Substitutions in a minibinder against an allene oxide cyclase barrel-like protein

The target is an allene oxide cyclase barrel-like domain-containing protein from Actinomycetes: MADAAFAKLLFLEAKRIQDPDGADEVLVGRGDGGTFEKVRMREGDVFDFDERFVPFVNQAPIDVVLHEVNEVTDQVSFIGGAKIIPSEVGLGERTQAIGALSLSLYELTYKVL

The starting design is an 88-residue minibinder: QSKRRADKEVVFAFKSFLEQVNFGLKEIGGEAGEAARAYEEARARFKEMMKTRPTSEMEDELESIKKKLKRIYQRAVEAYLEKRRRAQ

Modelled complex:
Amino acid sequence: MADAAFAKLLFLEAKRIQDPDGADEVLVGRGDGGTFEKVRMREGDVFDFDERFVPFVNQAPIDVVLHEVNEVTDQVSFIGGAKIIPSEVGLGERTQAIGALSLSLYELTYKVL
Amino acid sequence: QSKRRADKEVVFAFKSFLEQVNFGLKEIGGEAGEAARAYEEARARFKEMMKTRPTSEMEDELESIKKKLKRIYQRAVEAYLEKRRRAQ
């Protein structure tokens, strides 16, 4: 019986970036629009969400999506996404890989409460 | 230095944060008193700034408001979740 109210966002880790000598400008957002954060990340960096609580709405999944902004061209490209679902309540800290189908790889750590 | 895009992103991120807090407060219900008042104050201040200031002049104050509201909101959510846990 899923009794989930919130996703608590904990960390985003840059495991691999497309330009290892530089940094990605990462838009961390929601799949249906809206931006949680814009973060400059180099390979190995960890961004701390400072335990951001994101409520579930109608028990729908929370889609966390990442885009990369090229600071020279202002082009925005999709990195990937993760779905956080209410049935993960009570499973403790969870980690999902984002960008497994691209040249970059991030990991999102969160809890469902 | 910052481009107009960066200023717009700050405003959109703040608006998104307010929407998240609003939905979170609905989940918490009537026990969200301090957080509900803080939310309404933040929303009112944001609305006034949108009428009186260019977006290029809003970032520092929006970040300050966001940090204050986030702290109060986090305490309210944590209190609510603790009450739910104890009711098991």

The site spans several target strands and their neighbouring loops. One part is hydrophobic, formed by Phe6, Phe53, Pro55, Val57 and Leu113. Another is polar, with basic Arg30, Lys38 and Arg52, acidic Glu37, Asp50 and Glu51, and a loop carrying Gly34 and Thr35. The binder meets this surface with helix 1, which includes positions 9 to 27, and helix 3, which includes positions 66 to 84.

Every structure here, and every gain, loss or tie in binding, is computed rather than measured. Each design makes substitutions in the incumbent, the best binder so far, and is compared with it.

Could G24A give the binder a tighter hold on the target?

Prediction: No, a far looser hold. Gly24, in binder helix 1, only grazes target Phe6 and Pro55, and with alanine there the complex cannot be modelled reliably. There may be no room for even a methyl group, though no dependable structure is available to confirm this. The starting design remains the incumbent.

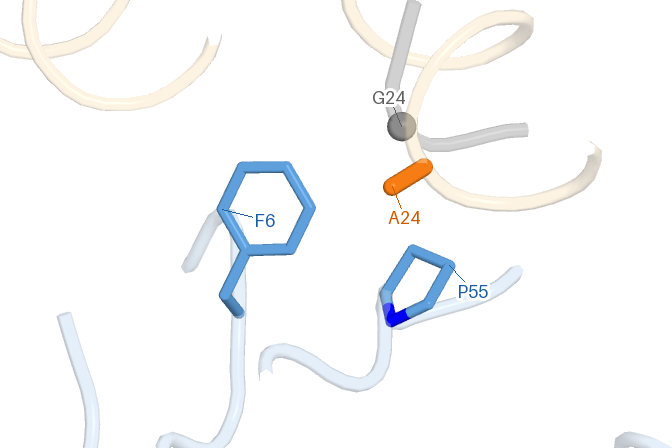
G24A near target Phe6 and Pro55, with the old side chain in gray, the new one in orange and target residues in blue. These views use one predicted model apiece and draw its polar contacts as dashes; the text goes by what most predictions agree on, which may be fewer bonds.

True or false: F23I weakens binding to the target.

Prediction: False, binding becomes stronger. In binder helix 1, Phe23 rests against target Pro55 and Val57, and Ile23 keeps the same partners. The contacts alone do not explain the gain, but a compact, branched side chain may fit this hydrophobic patch better than a broad ring. F23I is carried forward.

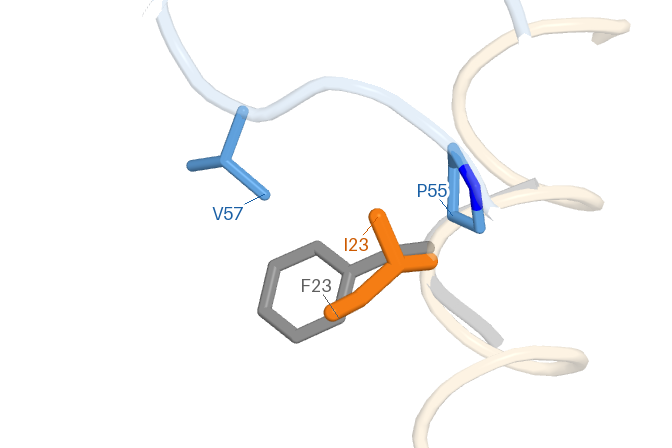
F23I beside target Pro55 and Val57.

Does Q20D make this a better binder?

Prediction: Yes, it does. Gln20 in binder helix 1 hydrogen-bonds to target Arg52, whereas Asp20 forms salt bridges with both Arg30 and Arg52 and lies against Pro55. A negative charge shared between the arginines probably accounts for the gain. Binder Phe17 and Tyr73 also pick up packing against target Arg52 and Phe53, respectively, while binder Ser16 stops packing against target Thr35. Q20D joins the incumbent.

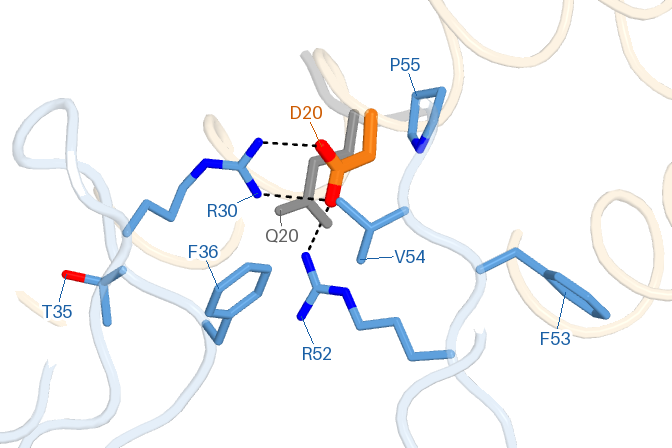
Q20D among target residues including Arg30, Arg52 and Pro55.

Does S16Y/D20E/K70N make the binder stickier to the target?

Prediction: No, about equally sticky. In helix 1, binder Tyr16 trades serine's hydrogen bond to the target's Thr35 backbone for one to Asp32, plus packing against Arg30 and Gly34. Binder Glu20 keeps the salt bridge to target Arg52 but not Arg30. In helix 3, binder Asn70 gives up lysine's salt bridge and backbone hydrogen bonds around target Asp50, while binder Tyr73 gains a bond to the target's Phe53 backbone. Gains and losses may cancel, and the incumbent stays.

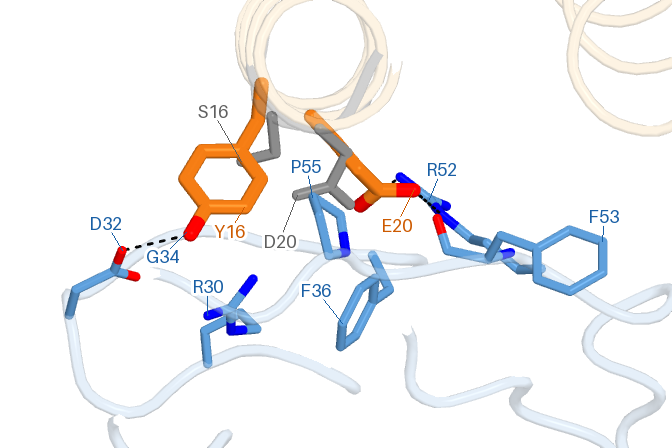
D20E and S16Y with target residues including Arg30, Asp32, Gly34 and Arg52.

Which bin does D20N belong in: stronger binder, weaker binder or no change?

Prediction: Weaker binder, by a wide margin. Asparagine is about the size of aspartate but uncharged. Binder Asn20 hydrogen-bonds to the target's Phe53 backbone instead of bridging Arg30 and Arg52, and binder Ala13, Phe17 and Ile23 all lose packing. This suggests that the charge helps seat helix 1. Asp20 is retained.

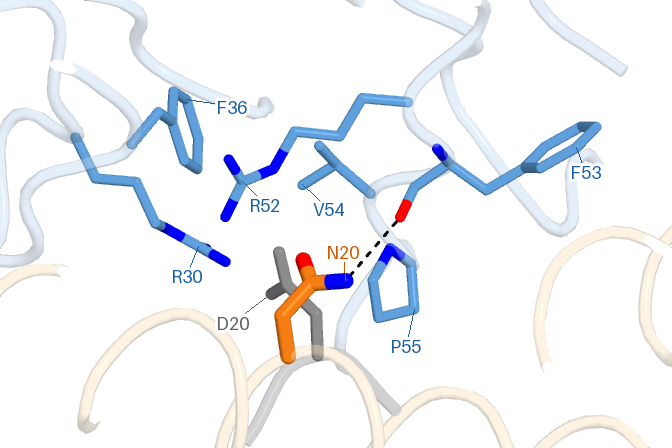
D20N with target residues including Arg30, Arg52 and Phe53.

What is the effect of F17Y on binding?

Prediction: Neutral. Either ring at this helix 1 position lies against target Arg52, and the added hydroxyl finds no partner. Binder Tyr73 loses its packing and binder Gln74 its hydrogen bonds to the target backbone, with no evident net cost. The incumbent keeps Phe17.

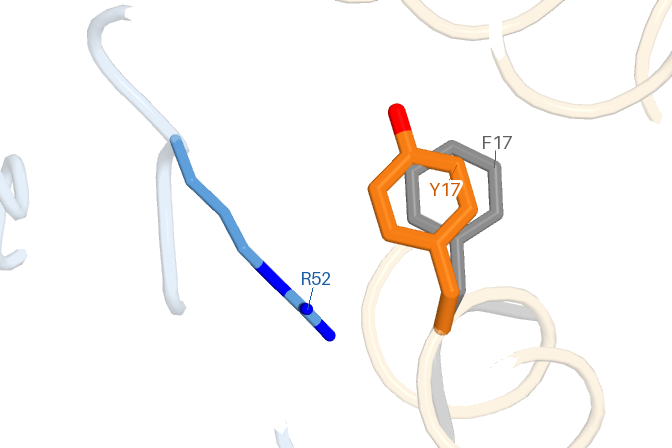
F17Y beside target Arg52.

Could Q1R/I23V/K70R tighten the binder's hold on the target?

Prediction: No, the hold loosens. Binder position 1, in a loop, only brushes target Asp74 either way. The shorter binder Val23 still reaches target Pro55 but misses Val57. Binder Arg70 preserves lysine's interactions with target Asp50, yet loses the Phe49 backbone hydrogen bond and the packing against Arg52. Either I23V or K70R could be responsible, and none of the substitutions is kept.

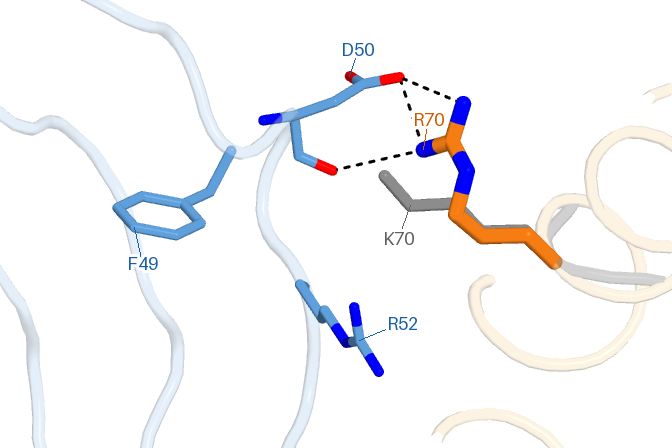
K70R with target Phe49, Asp50 and Arg52.

True or false: D20L weakens binding to the target.

Prediction: True, binding becomes much weaker. Binder Leu20 finds hydrophobic partners in target Phe36, Val54 and Pro55, but cannot form aspartate's salt bridges with Arg30 and Arg52. As with asparagine, binder Ala13, Phe17 and Ile23 lose packing. Nonpolar contact appears to be a poor exchange for charge pairing here, and Asp20 stays.

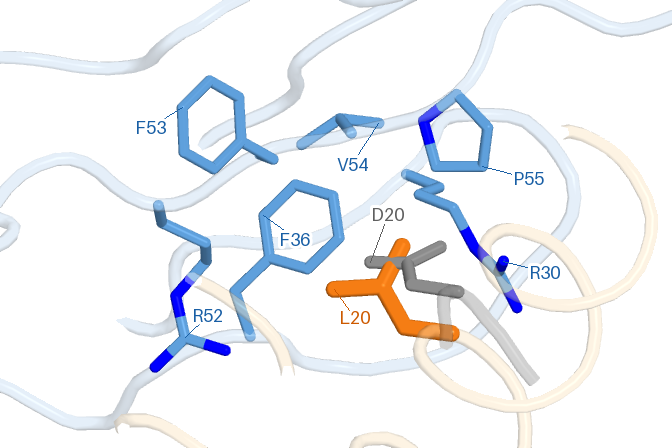
D20L among target residues including Arg30, Phe36, Arg52, Val54 and Pro55.

Does Q74R make this a better binder?

Prediction: No, it is much the same. Gln74 in binder helix 3 hydrogen-bonds to the backbone of target Asp50 and Glu51 and leans on Phe53. Arginine gives up the Glu51 bond but adds a salt bridge to Asp50, which looks like an even trade. The incumbent is unchanged.

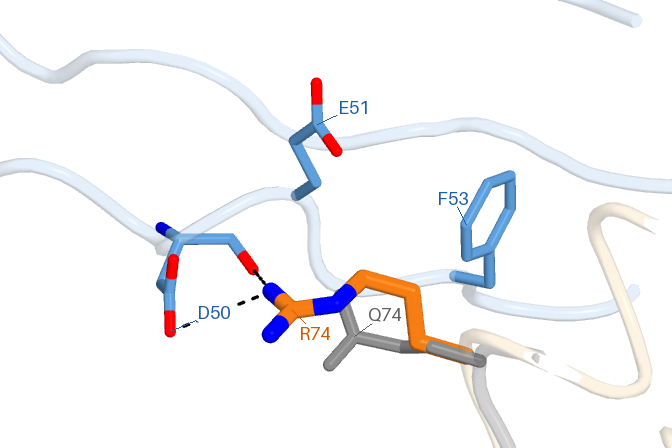
Q74R with target Asp50, Glu51 and Phe53.

Does A13N/S16T/Y73L make the binder stickier?

Prediction: No, less sticky. Binder Asn13 swaps alanine's packing against target Thr35 for a hydrogen bond to Glu37, and binder Thr16 loses serine's bond to the target backbone. Binder Leu73 touches target Phe6 as well as Phe53. The whole binder shifts, taking its Glu27 off target Ala5 and Phe6 and its Ile23 off target Val57. No single substitution can be blamed, and the design is set aside.

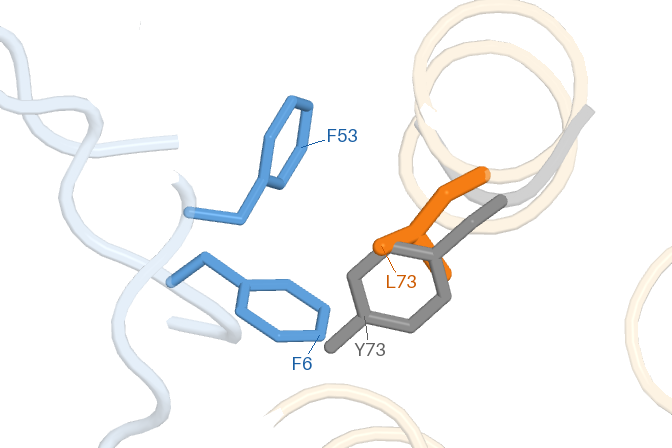
Y73L with target Phe6 and Phe53, the old binder laid onto the new pose.

Where does V77L fall: stronger binder, weaker binder or no change?

Prediction: A much weaker binder. Val77 in binder helix 3 sits against target Phe6 and Phe53, and so does leucine. Its neighbours suffer, however: binder Tyr73 and Tyr80 lose their packing against these rings, and binder Gln74 loses its bond to the target's Asp50 backbone. The longer side chain plausibly props the helix away from the surface. Val77 stays.

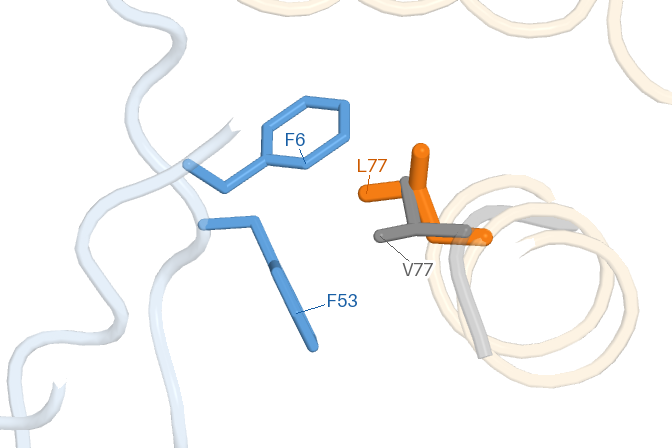
V77L beside target Phe6 and Phe53.

What is the effect of Y73A on binding?

Prediction: Negative, and strongly so. Binder Tyr73 rests against target Phe53, whereas alanine makes no lasting contact. Farther along helix 3, binder Tyr80 comes off target Phe6 and binder Leu81 off target Phe53. The large ring seems to support packing along this face of the helix, and the incumbent keeps it.

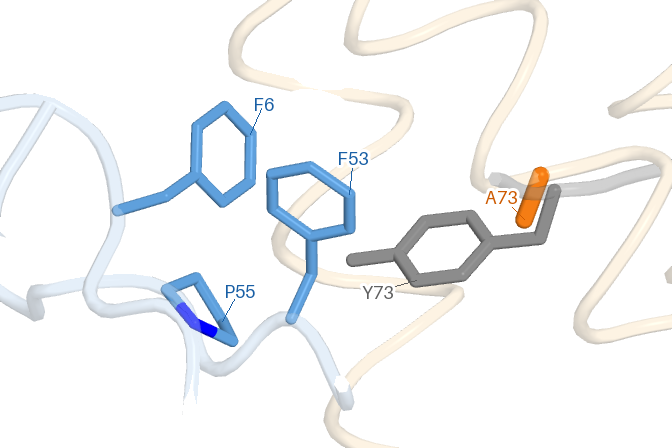
Y73A with target Phe6, Phe53 and Pro55.

Could A13L give the binder a tighter hold?

Prediction: No, a looser one. Ala13 in binder helix 1 touches target Thr35, and leucine extends that contact to Glu37. Meanwhile binder Phe17 parts from target Arg52, and binder Tyr73 from target Phe53. Extra bulk against this polar stretch may unsettle the fit elsewhere. Ala13 is retained.

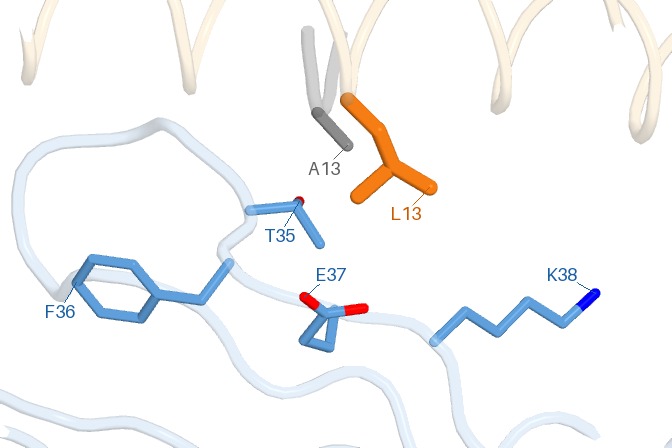
A13L with target Thr35, Phe36, Glu37 and Lys38.

True or false: S16H makes the design a weaker binder.

Prediction: True, it becomes weaker. Binder His16 lies against target Gly34 and Phe36 but lacks serine's hydrogen bond to the Thr35 backbone. Losing that bond without a replacement may be the cost. The earlier Tyr16 found another hydrogen bond in a design predicted to tie, though it came with other substitutions. Ser16 stays.

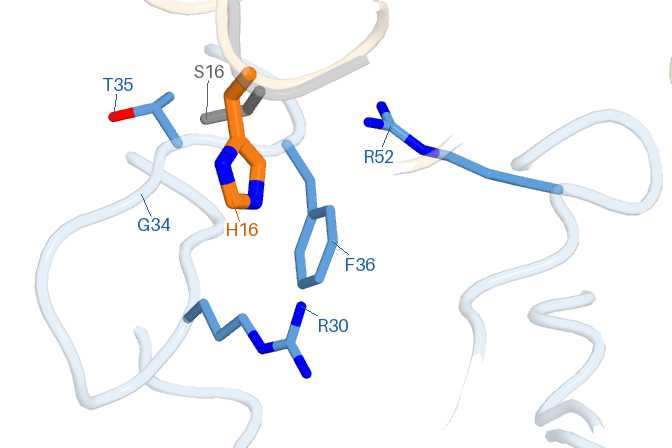
S16H among target residues including Gly34, Thr35 and Phe36.

Does E9M make this a better binder?

Prediction: No, it is about the same. Glu9 in binder helix 1 forms a salt bridge with target Lys38, while methionine instead settles against target Leu27. The two interactions may be of similar value, or neither may matter much. The incumbent keeps Glu9.

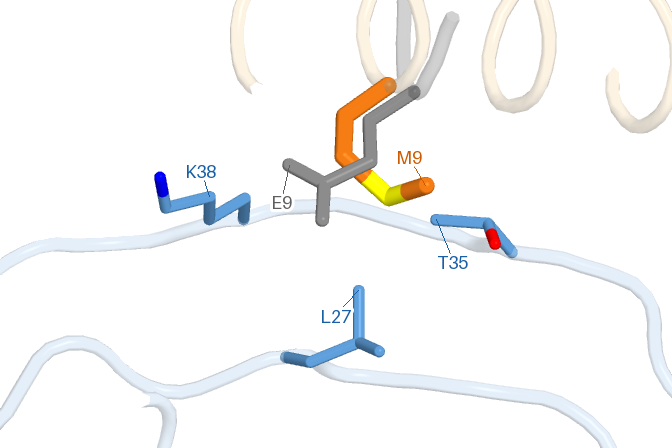
E9M with target Leu27, Thr35 and Lys38.

Does F12N/E27I/Q74K make the binder stickier to the target?

Prediction: Yes, stickier. In helix 1, binder position 12 only skims target Thr35 before and after. Binder Glu27 lies against target Ala5 and Phe6, whereas Ile27 meets Phe6 and Pro55, a nonpolar setting that should suit it better than a carboxylate. Binder Lys74 replaces glutamine's backbone hydrogen bonds with salt bridges to target Asp50 and Glu51, and binder Tyr73 gains a bond to the target's Phe53 backbone. The credit cannot be divided, and all three substitutions enter the incumbent.

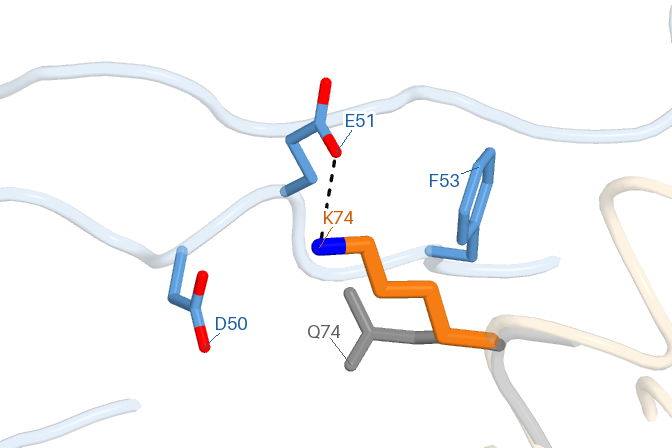
Q74K with target Asp50, Glu51 and Phe53.

Which bin fits A13Y: stronger binder, weaker binder or no change?

Prediction: Weaker binder. Binder Tyr13 rests against target Glu37 and gives up alanine's contact with Thr35. Together with the leucine result, this suggests that a small side chain fits best beside the target loop. Ala13 stays.

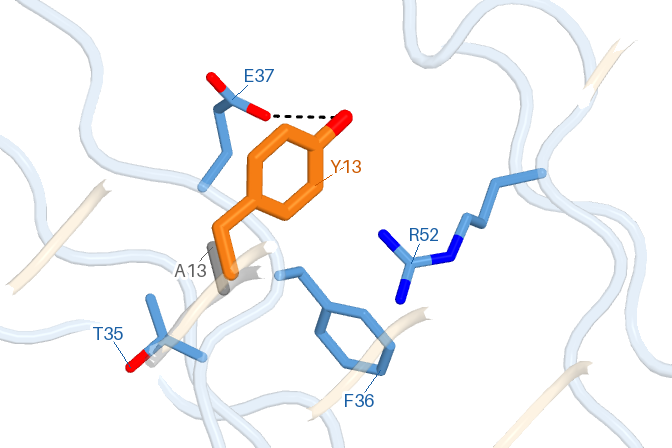
A13Y with target Thr35, Phe36, Glu37 and Arg52.

What effect does R84K have on binding?

Prediction: Neutral. Arg84, late in binder helix 3, hydrogen-bonds to the backbone of target Asp3, while lysine makes only glancing contact with Asp3 and Ala5. This bond to the loop at the start of the target chain seems to contribute little. The incumbent keeps Arg84.

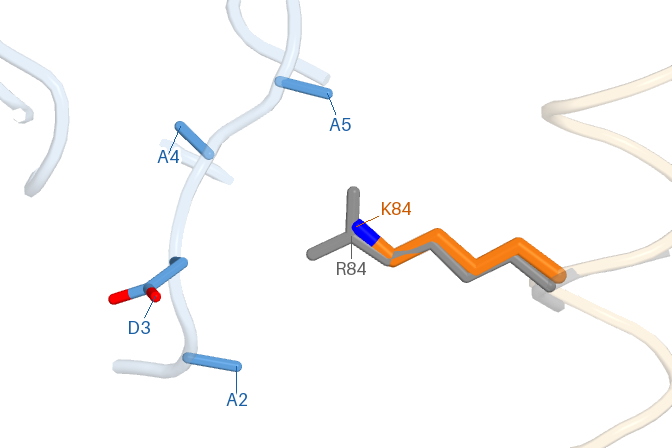
R84K with target Ala2, Asp3, Ala4 and Ala5.

The best design in the series carries F12N/Q20D/F23I/E27I/Q74K. Its interface is modelled with confidence, and it is predicted to bind far better than the starting design. Its sequence is: QSKRRADKEVVNAFKSFLEDVNIGLKIIGGEAGEAARAYEEARARFKEMMKTRPTSEMEDELESIKKKLKRIYKRAVEAYLEKRRRAQ

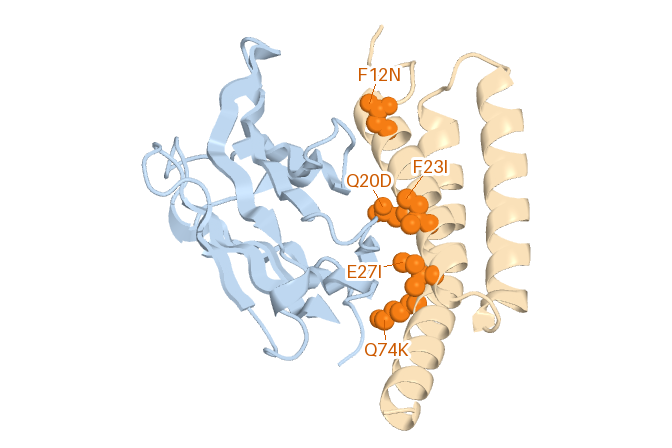
The whole final complex, with the target in pale blue, the binder in pale orange and the side chains that differ from the start as orange spheres.

On binder helix 1, the predictions favor a negative charge at position 20, where aspartate pairs with both target Arg30 and Arg52. Glutamate appears tolerable there, but is seen only in combination. They also favor binder Ile23 against target Pro55 and Val57, glycine at position 24, and binder Ala13 and Ser16 beside target Thr35.

On binder helix 3, they favor a large side chain such as Tyr73 against target Phe53, and compact Val77 against target Phe6 and Phe53. The best design also sets binder Lys70 and Lys74 against the target's acidic Asp50 and Glu51 loop, and binder Ile27 against the hydrophobic patch, although none of these is tested alone. Binder positions 9, 17 and 84 tolerate the alternatives tried.

The binder changes to avoid, according to the predictions, are removing the charge at position 20, cutting Tyr73 back to alanine, placing histidine at position 16, and adding bulk at positions 13, 24 or 77.